Side-chain replacements in a minibinder against ribosomal protein uS15

The target is the bacterial small ribosomal subunit protein uS15.

Target sequence: MALERIEKEKIMQEFGRTPQDTGSSEVQVALLSKDIKQLTEHCKEHHKDFGSRRGLIRKVCERKKLLKYLERTDEPKYKQLIGKLGLRK

Starting binder sequence: SEEEELERAAVREYAGLAAALNAVLVEESPGVPASLRRRLRRTARRVKRAYRAGASYREVERLFDAYMAVAKEVLEEAERLEEERKRRGSQ

Structure prediction before any mutation:
């Protein structure tokens, strides 16, 4: 079945249409944040791992896209979430 | 207030992330033009300075977005260089 033209966008559309999508977005941001921390430490130890560096940048961009979507669609949740990311002691 | 506390925390996250990314990207960008790497450092420094100066959430967010735009350019250039290497290897 060739739904290739809309596979990614279809997932994004369904992602925004279910009642659990805001929870799913929070989960994705949390997972990306964990990955970003792990990849950052990895890249500091492995200066020449260019693939991991690119992956790190992509995950930061993906997280920013999700956060920007939340800011547009649910600003109170956006503020709670980004505040949580910044409340590390 | 609670909203002010959340905004300060968000500003800290932006500043911390820009610093971490800058350290990684500066050390691991051998093929990317020096002018683009210099721009990356400058935009990261602006985020750090704004954070230390107590700039508003909106101002720090704008500076962070500017940093990310440069970081994406660095990523795109690194990907372009790697694709060129693969094409030469496959020919």
């Amino acid at each position: 079945m060739a739904l290739e033209r809309i596979e990614k966008e279809k997932i994004m559309q369904e992602f925004g249409r279910t009642p659990q999508d805001t929870g799913s977005s929070e989960v994705q941001v949390a997972l990306l944040s964990k990955d970003i921390k792990q990849l950052t430490e990895h890249c500091k130890e492995h200066h020449k791992d260019f693939g991991s560096r690119r992956g790190l940048i992509r995950k930061v961009c993906e997280r920013k896209k999700l956060l920007k979507y939340l800011e547009r669609t649910d600003e109170p949740k956006y503020k709670q979430l980004i505040g949580k990311l910044g409340l590390r002691k | 207030s609670e909203e002010e506390e959340l905004e300060r925390a968000a500003v800290r996250e932006y500043a911390g992330l820009a610093a971490a990314l800058n350290a990684v990207l500066v050390e691991e960008s051998p093929g990317v033009p020096a002018s683009l790497r210099r721009r990356l450092r400058r935009t990261a420094r602006r985020v750090k300075r704004a954070y230390r100066a107590g700039a508003s959430y909106r101002e720090v967010e704008r500076l962070f977005d500017a940093y990310m735009a440069v970081a994406k350019e660095v990523l795109e250039e690194a990907e372009r260089l790697e694709e060129e290497r693969k094409r030469r290897g496959s020919q």

Every structure and binding outcome described here is a computational prediction, not a measurement.

Mutant 1. Q: Which binds more strongly, the starting binder or a mutant with E to Q at position 13? A: Neither; they are predicted to be equivalent. Glutamine gives up the salt bridge to target R63 but still rests against target L85, while binder E28 gains a bridge to target R53. The starting binder remains the working design, the one each new mutant is built on and compared with.

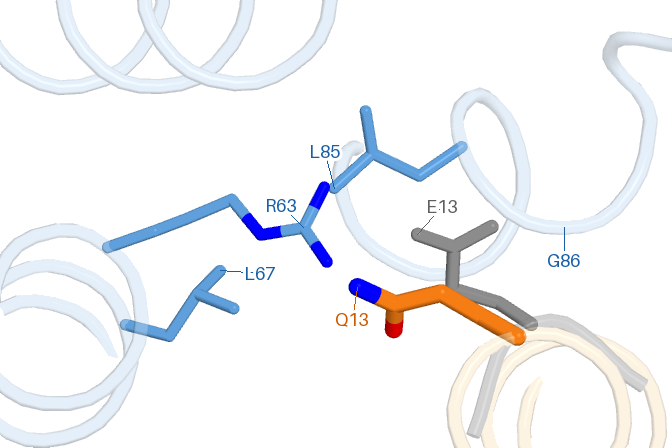
E to Q at position 13, with the old side chain gray, the new one orange, and target R63, L67, L85 and G86 blue. These views use one predicted model apiece and draw its polar contacts as dashes; the description keeps to bonds found in a majority of the models.

Mutant 2. Q: If E to D at position 79 is the only change, does binding remain the same? A: Yes, in the prediction. On binder helix 3, glutamate only grazes target R54. Aspartate forms a salt bridge with it, to no evident benefit, so E79 stays.

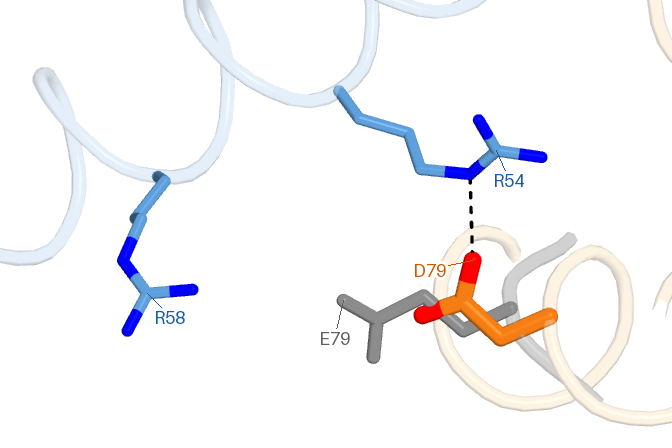
E to D at position 79, beside target R54 and R58.

Mutant 3. Q: What happens to binding with E to R at position 61? A: Predicted binding stays put. Glutamate pairs with target K64 and hydrogen bonds to target Y78, but sits near the target's negative E71. Arginine pairs with E71 instead, and binder Y14 loses its hydrogen bond to K64. Gains and losses may cancel, and E61 stays.

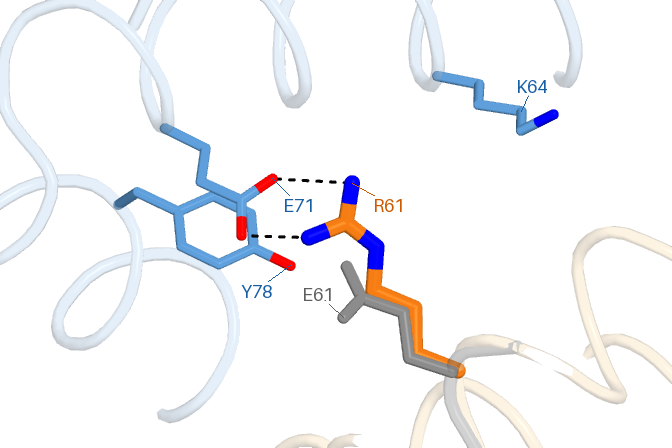
E to R at position 61, with target K64, E71 and Y78.

Mutant 4. Q: How does L to G at position 17 rank against the working design? A: The working design is predicted to bind more strongly. L17, on binder helix 1, lies against target V60, and with glycine the binder cannot be placed reliably. Losing a hydrophobic contact and loosening the helix could both contribute.

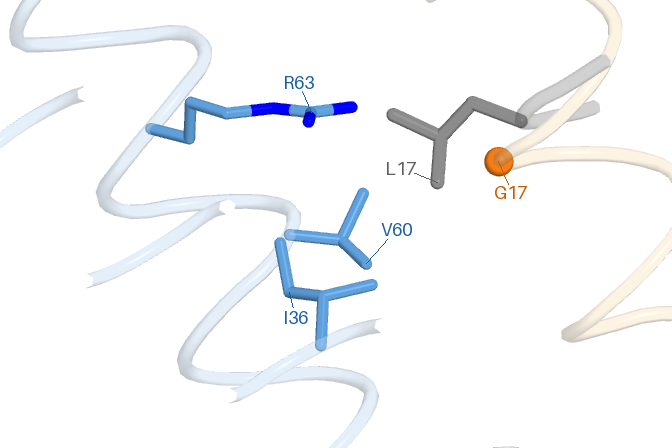
L to G at position 17, near target I36, V60 and R63.

Mutant 5. Q: With E to K at position 27 alone, is binding unchanged? A: No, it is predicted to increase, and K27 joins the working design. Glutamate only brushes target H47, lysine finds no lasting partner, and binder Y14 loses its hydrogen bond to target K64. These contacts do not explain the gain.

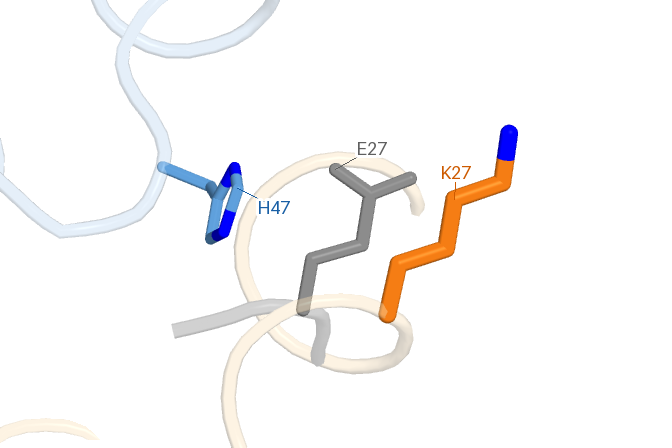
E to K at position 27, beside target H47.

Mutant 6. Q: What does E to R at position 61 do with K27 in place? A: Computed binding decreases. Arginine again trades the salt bridge with target K64 for one with target E71, and glutamate's packing against K64 goes too. Why the same replacement is neutral earlier and costly here is unclear.

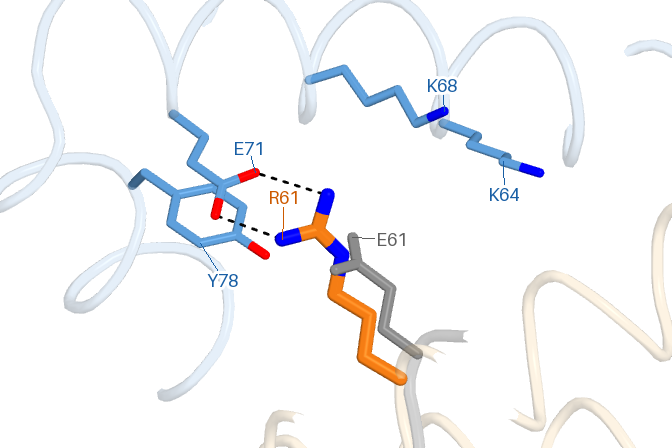
E to R at position 61, with target K64, K68, E71 and Y78.

Mutant 7. Q: Which binds better, A to W at position 10 or the working design? A: The prediction favors the working design. Alanine sits against target I82, while tryptophan also reaches target R63, L67 and L85. Other contacts form elsewhere, but binder E7 loses its salt bridge to target K79 and binder A9 leaves target L87. The bulky ring may shift how helix 1 is seated.

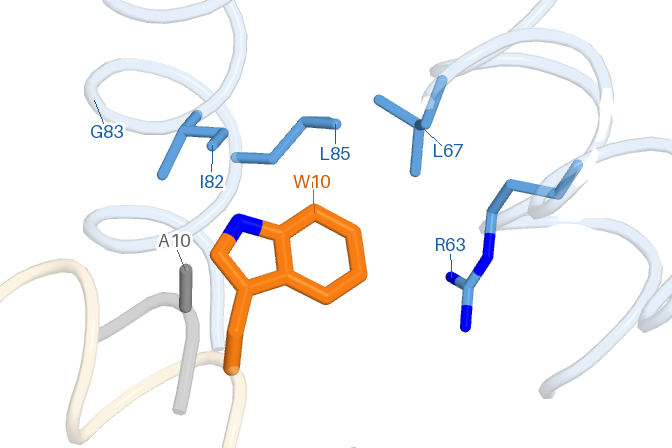
A to W at position 10, among target R63, L67, I82 and L85.

Mutant 8. Q: Does binding hold steady if the only difference is L to Q at position 6? A: No, it is expected to decrease. Both side chains touch target G83, but the bridge from binder E7 to target K79 disappears. Nonpolar leucine may cover the surface around this glycine better than a polar amide does.

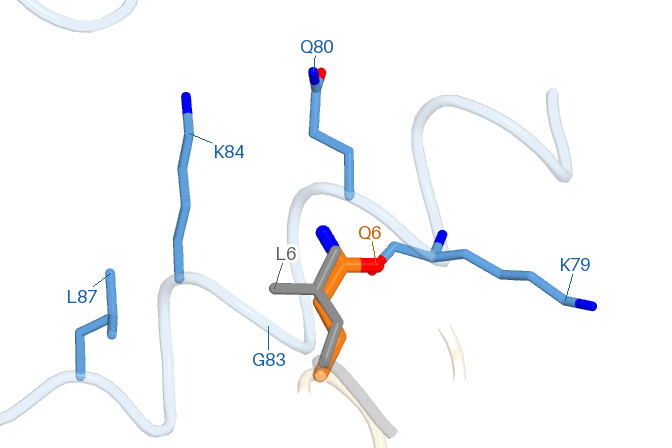
L to Q at position 6, near target K79, G83 and L87.

Mutant 9. Q: Suppose we introduce E to G at position 28: what happens? A: Predicted binding increases, and G28 is carried forward. Glutamate leans on target H47 and R53, whereas glycine makes a backbone hydrogen bond to R53. Binder Y14 also regains its bond to target K64. Removing the side chain may let the end of helix 1 settle against R53.

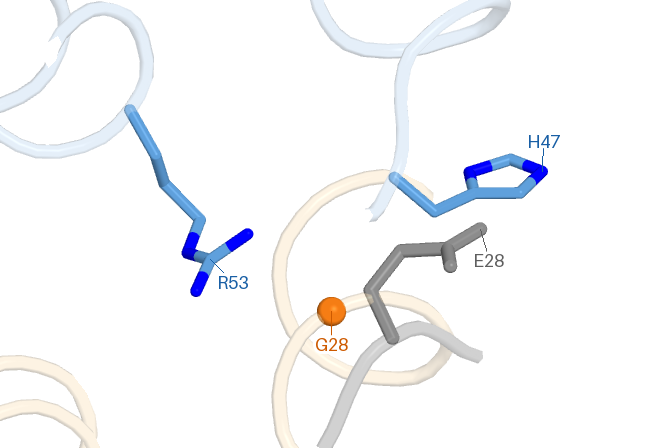
E to G at position 28, with target H47 and R53.

Mutant 10. Q: Between E to R at position 79 and the working design, which binds more strongly? A: They look equivalent in the prediction. Glutamate now forms a salt bridge with target R54. Arginine lies against target F50 instead, which binder L75 also comes to touch. The exchange seems even, and E79 stays.

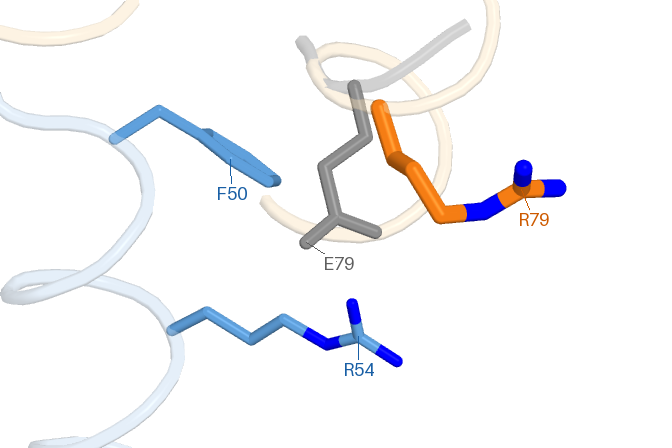
E to R at position 79, beside target F50 and R54.

Mutant 11. Q: Would M to I at position 68 leave binding as it is? A: No, modelled binding decreases. Methionine spans target I57 and V60, while isoleucine reaches only V60. Binder L25 also loses target R53, though binder Y14 gains packing on target K64. A long, flexible side chain probably fits this patch better than a branched one.

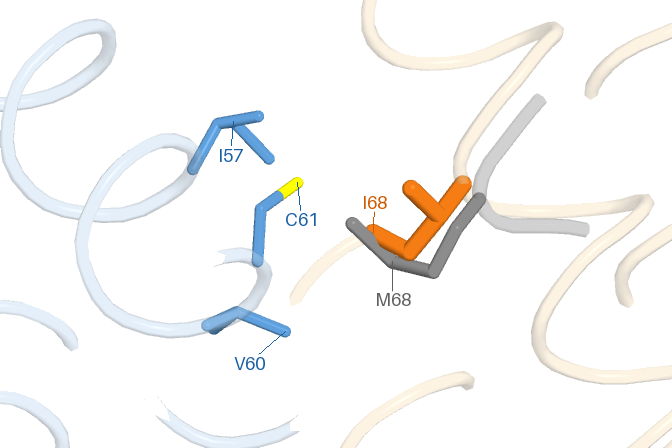
M to I at position 68, facing target I57, V60 and C61.

Mutant 12. Q: How does binding respond to Y to L at position 57? A: Predicted binding increases greatly, and L57 enters the working design. Tyrosine hydrogen bonds to target Y78 and presses on Y78 and I82, whereas leucine hardly reaches the target. Binder Y14 takes over the bond to Y78, and binder E13 and Y14 both settle against I82. Salt bridges from binder E3 and E61 to target K79 and K64, respectively, are lost. The tyrosine may have been obstructing a better fit for helix 1.

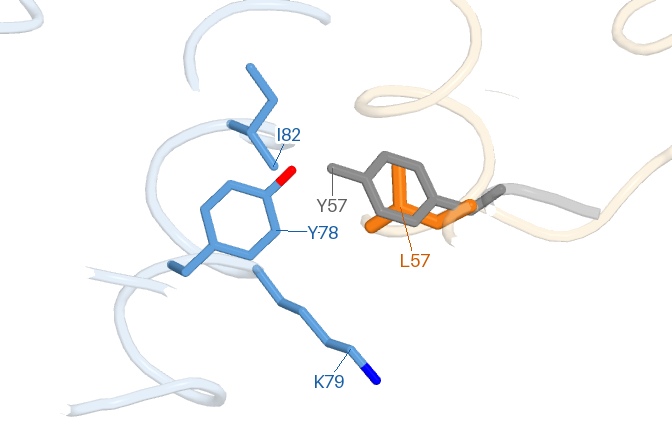
Y to L at position 57, near target Y78, K79 and I82.

Mutant 13. Q: How does Y to R at position 14 compare with the working design? A: The working design has the stronger predicted binding. Arginine loses the hydrogen bond to target Y78 and the packing on target I82, and brings a positive charge near target R63. Lost fit and repulsion are both plausible causes.

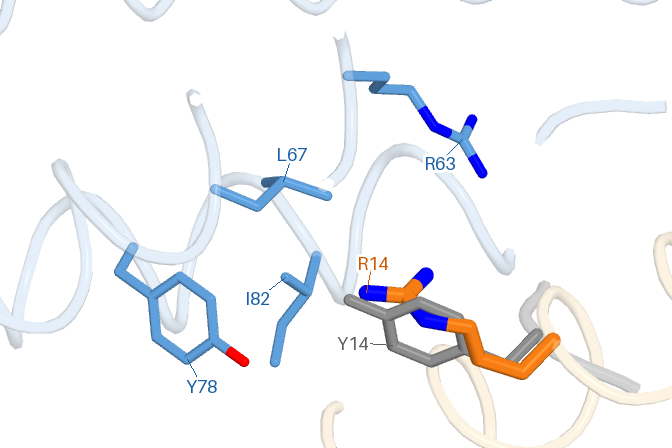
Y to R at position 14, among target R63, L67, Y78 and I82.

Mutant 14. Q: If L to W at position 25 is the sole replacement, is binding the same? A: No, it is predicted to fall. Tryptophan keeps leucine's contact with target R53 and adds target I57. New contacts appear elsewhere too, but binder E13, Y14 and L21 lose links to target I82, Y78 and V60, respectively. The extra bulk seems to disturb the fit along helix 1.

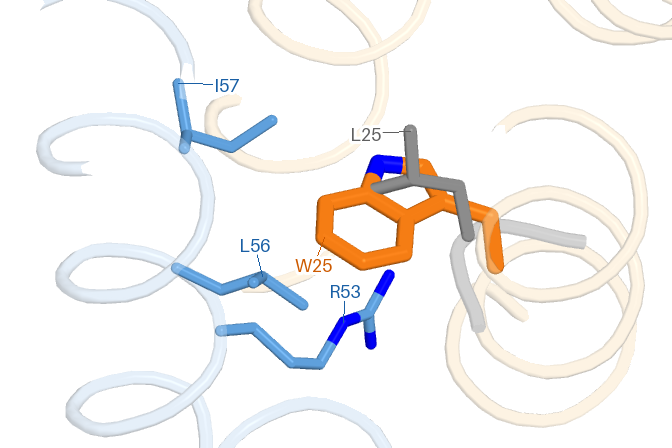
L to W at position 25, with target R53, L56 and I57.

Mutant 15. Q: What follows from E to N at position 79? A: Computed binding stays level, so E79 remains. Asparagine still touches target R54 but cannot form the salt bridge, which suggests that this charge pair adds little.

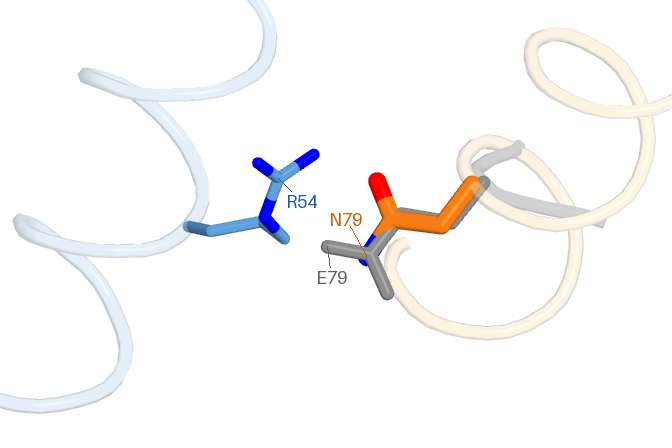
E to N at position 79, beside target R54.

Mutant 16. Q: Which is the stronger binder, E to S at position 13 or the working design? A: The working design, by prediction. Glutamate pairs with target R63 and lies along target I82 and L85, while serine only skims target L85 and G86. Since glutamine is tolerated in the starting binder, reach may matter more than charge here.

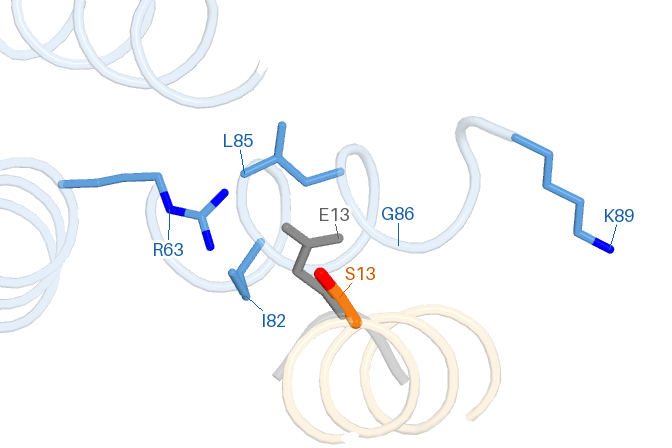
E to S at position 13, near target R63, I82, L85 and G86.

Mutant 17. Q: Does binding remain the same with only E to F at position 79? A: Yes, it is expected to, and the working design is unchanged. Phenylalanine gives up the salt bridge and rests on target F50 and R54. This site appears to accept very different chemistries.

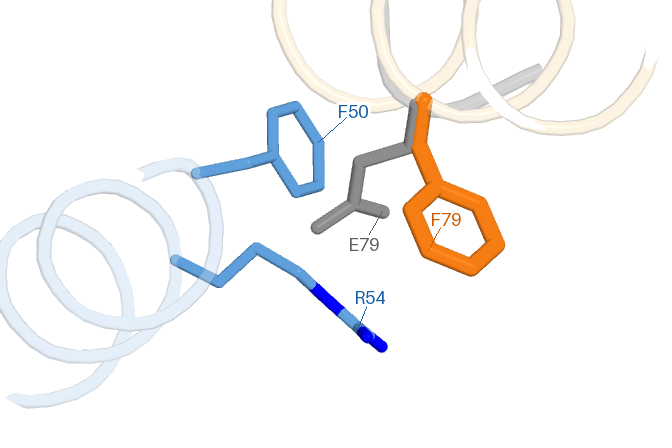
E to F at position 79, with target F50 and R54.

Mutant 18. Q: What happens to binding with Y to L at position 14? A: Predicted binding decreases. Leucine still meets target I82 but has no hydroxyl to bond with target Y78. Binder E13 and E61 also lose their packing on I82 and Y78, respectively. Together with the arginine result, this suggests that the site suits tyrosine's combination of ring and hydroxyl.

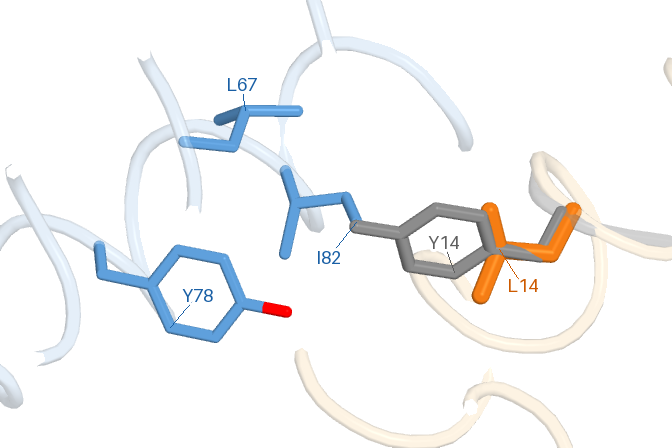
Y to L at position 14, facing target L67, Y78 and I82.

The best design overall is mutant 12, which carries E to K at position 27, E to G at position 28 and Y to L at position 57. It is predicted to bind far more strongly than the starting binder.

Final binder sequence: SEEEELERAAVREYAGLAAALNAVLVKGSPGVPASLRRRLRRTARRVKRAYRAGASLREVERLFDAYMAVAKEVLEEAERLEEERKRRGSQ

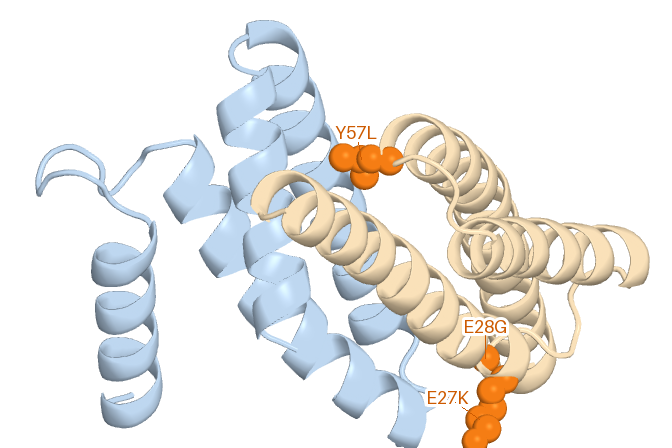
The final complex, with the target pale blue, the binder pale orange and the side chains that differ from the start as orange spheres.

The predictions favor a binder that lays nonpolar side chains from helices 1 and 3 over target L56, I57 and V60. Binder L17, L21 and M68 gather around V60, with leucine preferred to glycine at 17 and methionine to isoleucine at 68. Around target Y78 to L85, they favor leucine at binder position 6, a small residue at 10, a long polar one at 13 and tyrosine at 14.

They also favor leaving room. Leucine in place of tyrosine at binder position 57 gives the largest predicted gain, apparently by letting Y14 reach target Y78, and glycine at 28 suits a backbone hydrogen bond to target R53. Lysine is preferred at 27 and touches target H47 in the final model, though the reason for its benefit is uncertain.

The replacements to avoid, on these predictions, include tryptophan at binder positions 10 and 25, which adds local contacts while disrupting others, and arginine at 14 or 61. Binder position 79 tolerates every residue tried, with or without a salt bridge. This target appears to reward well-seated helices more than any single charge pair.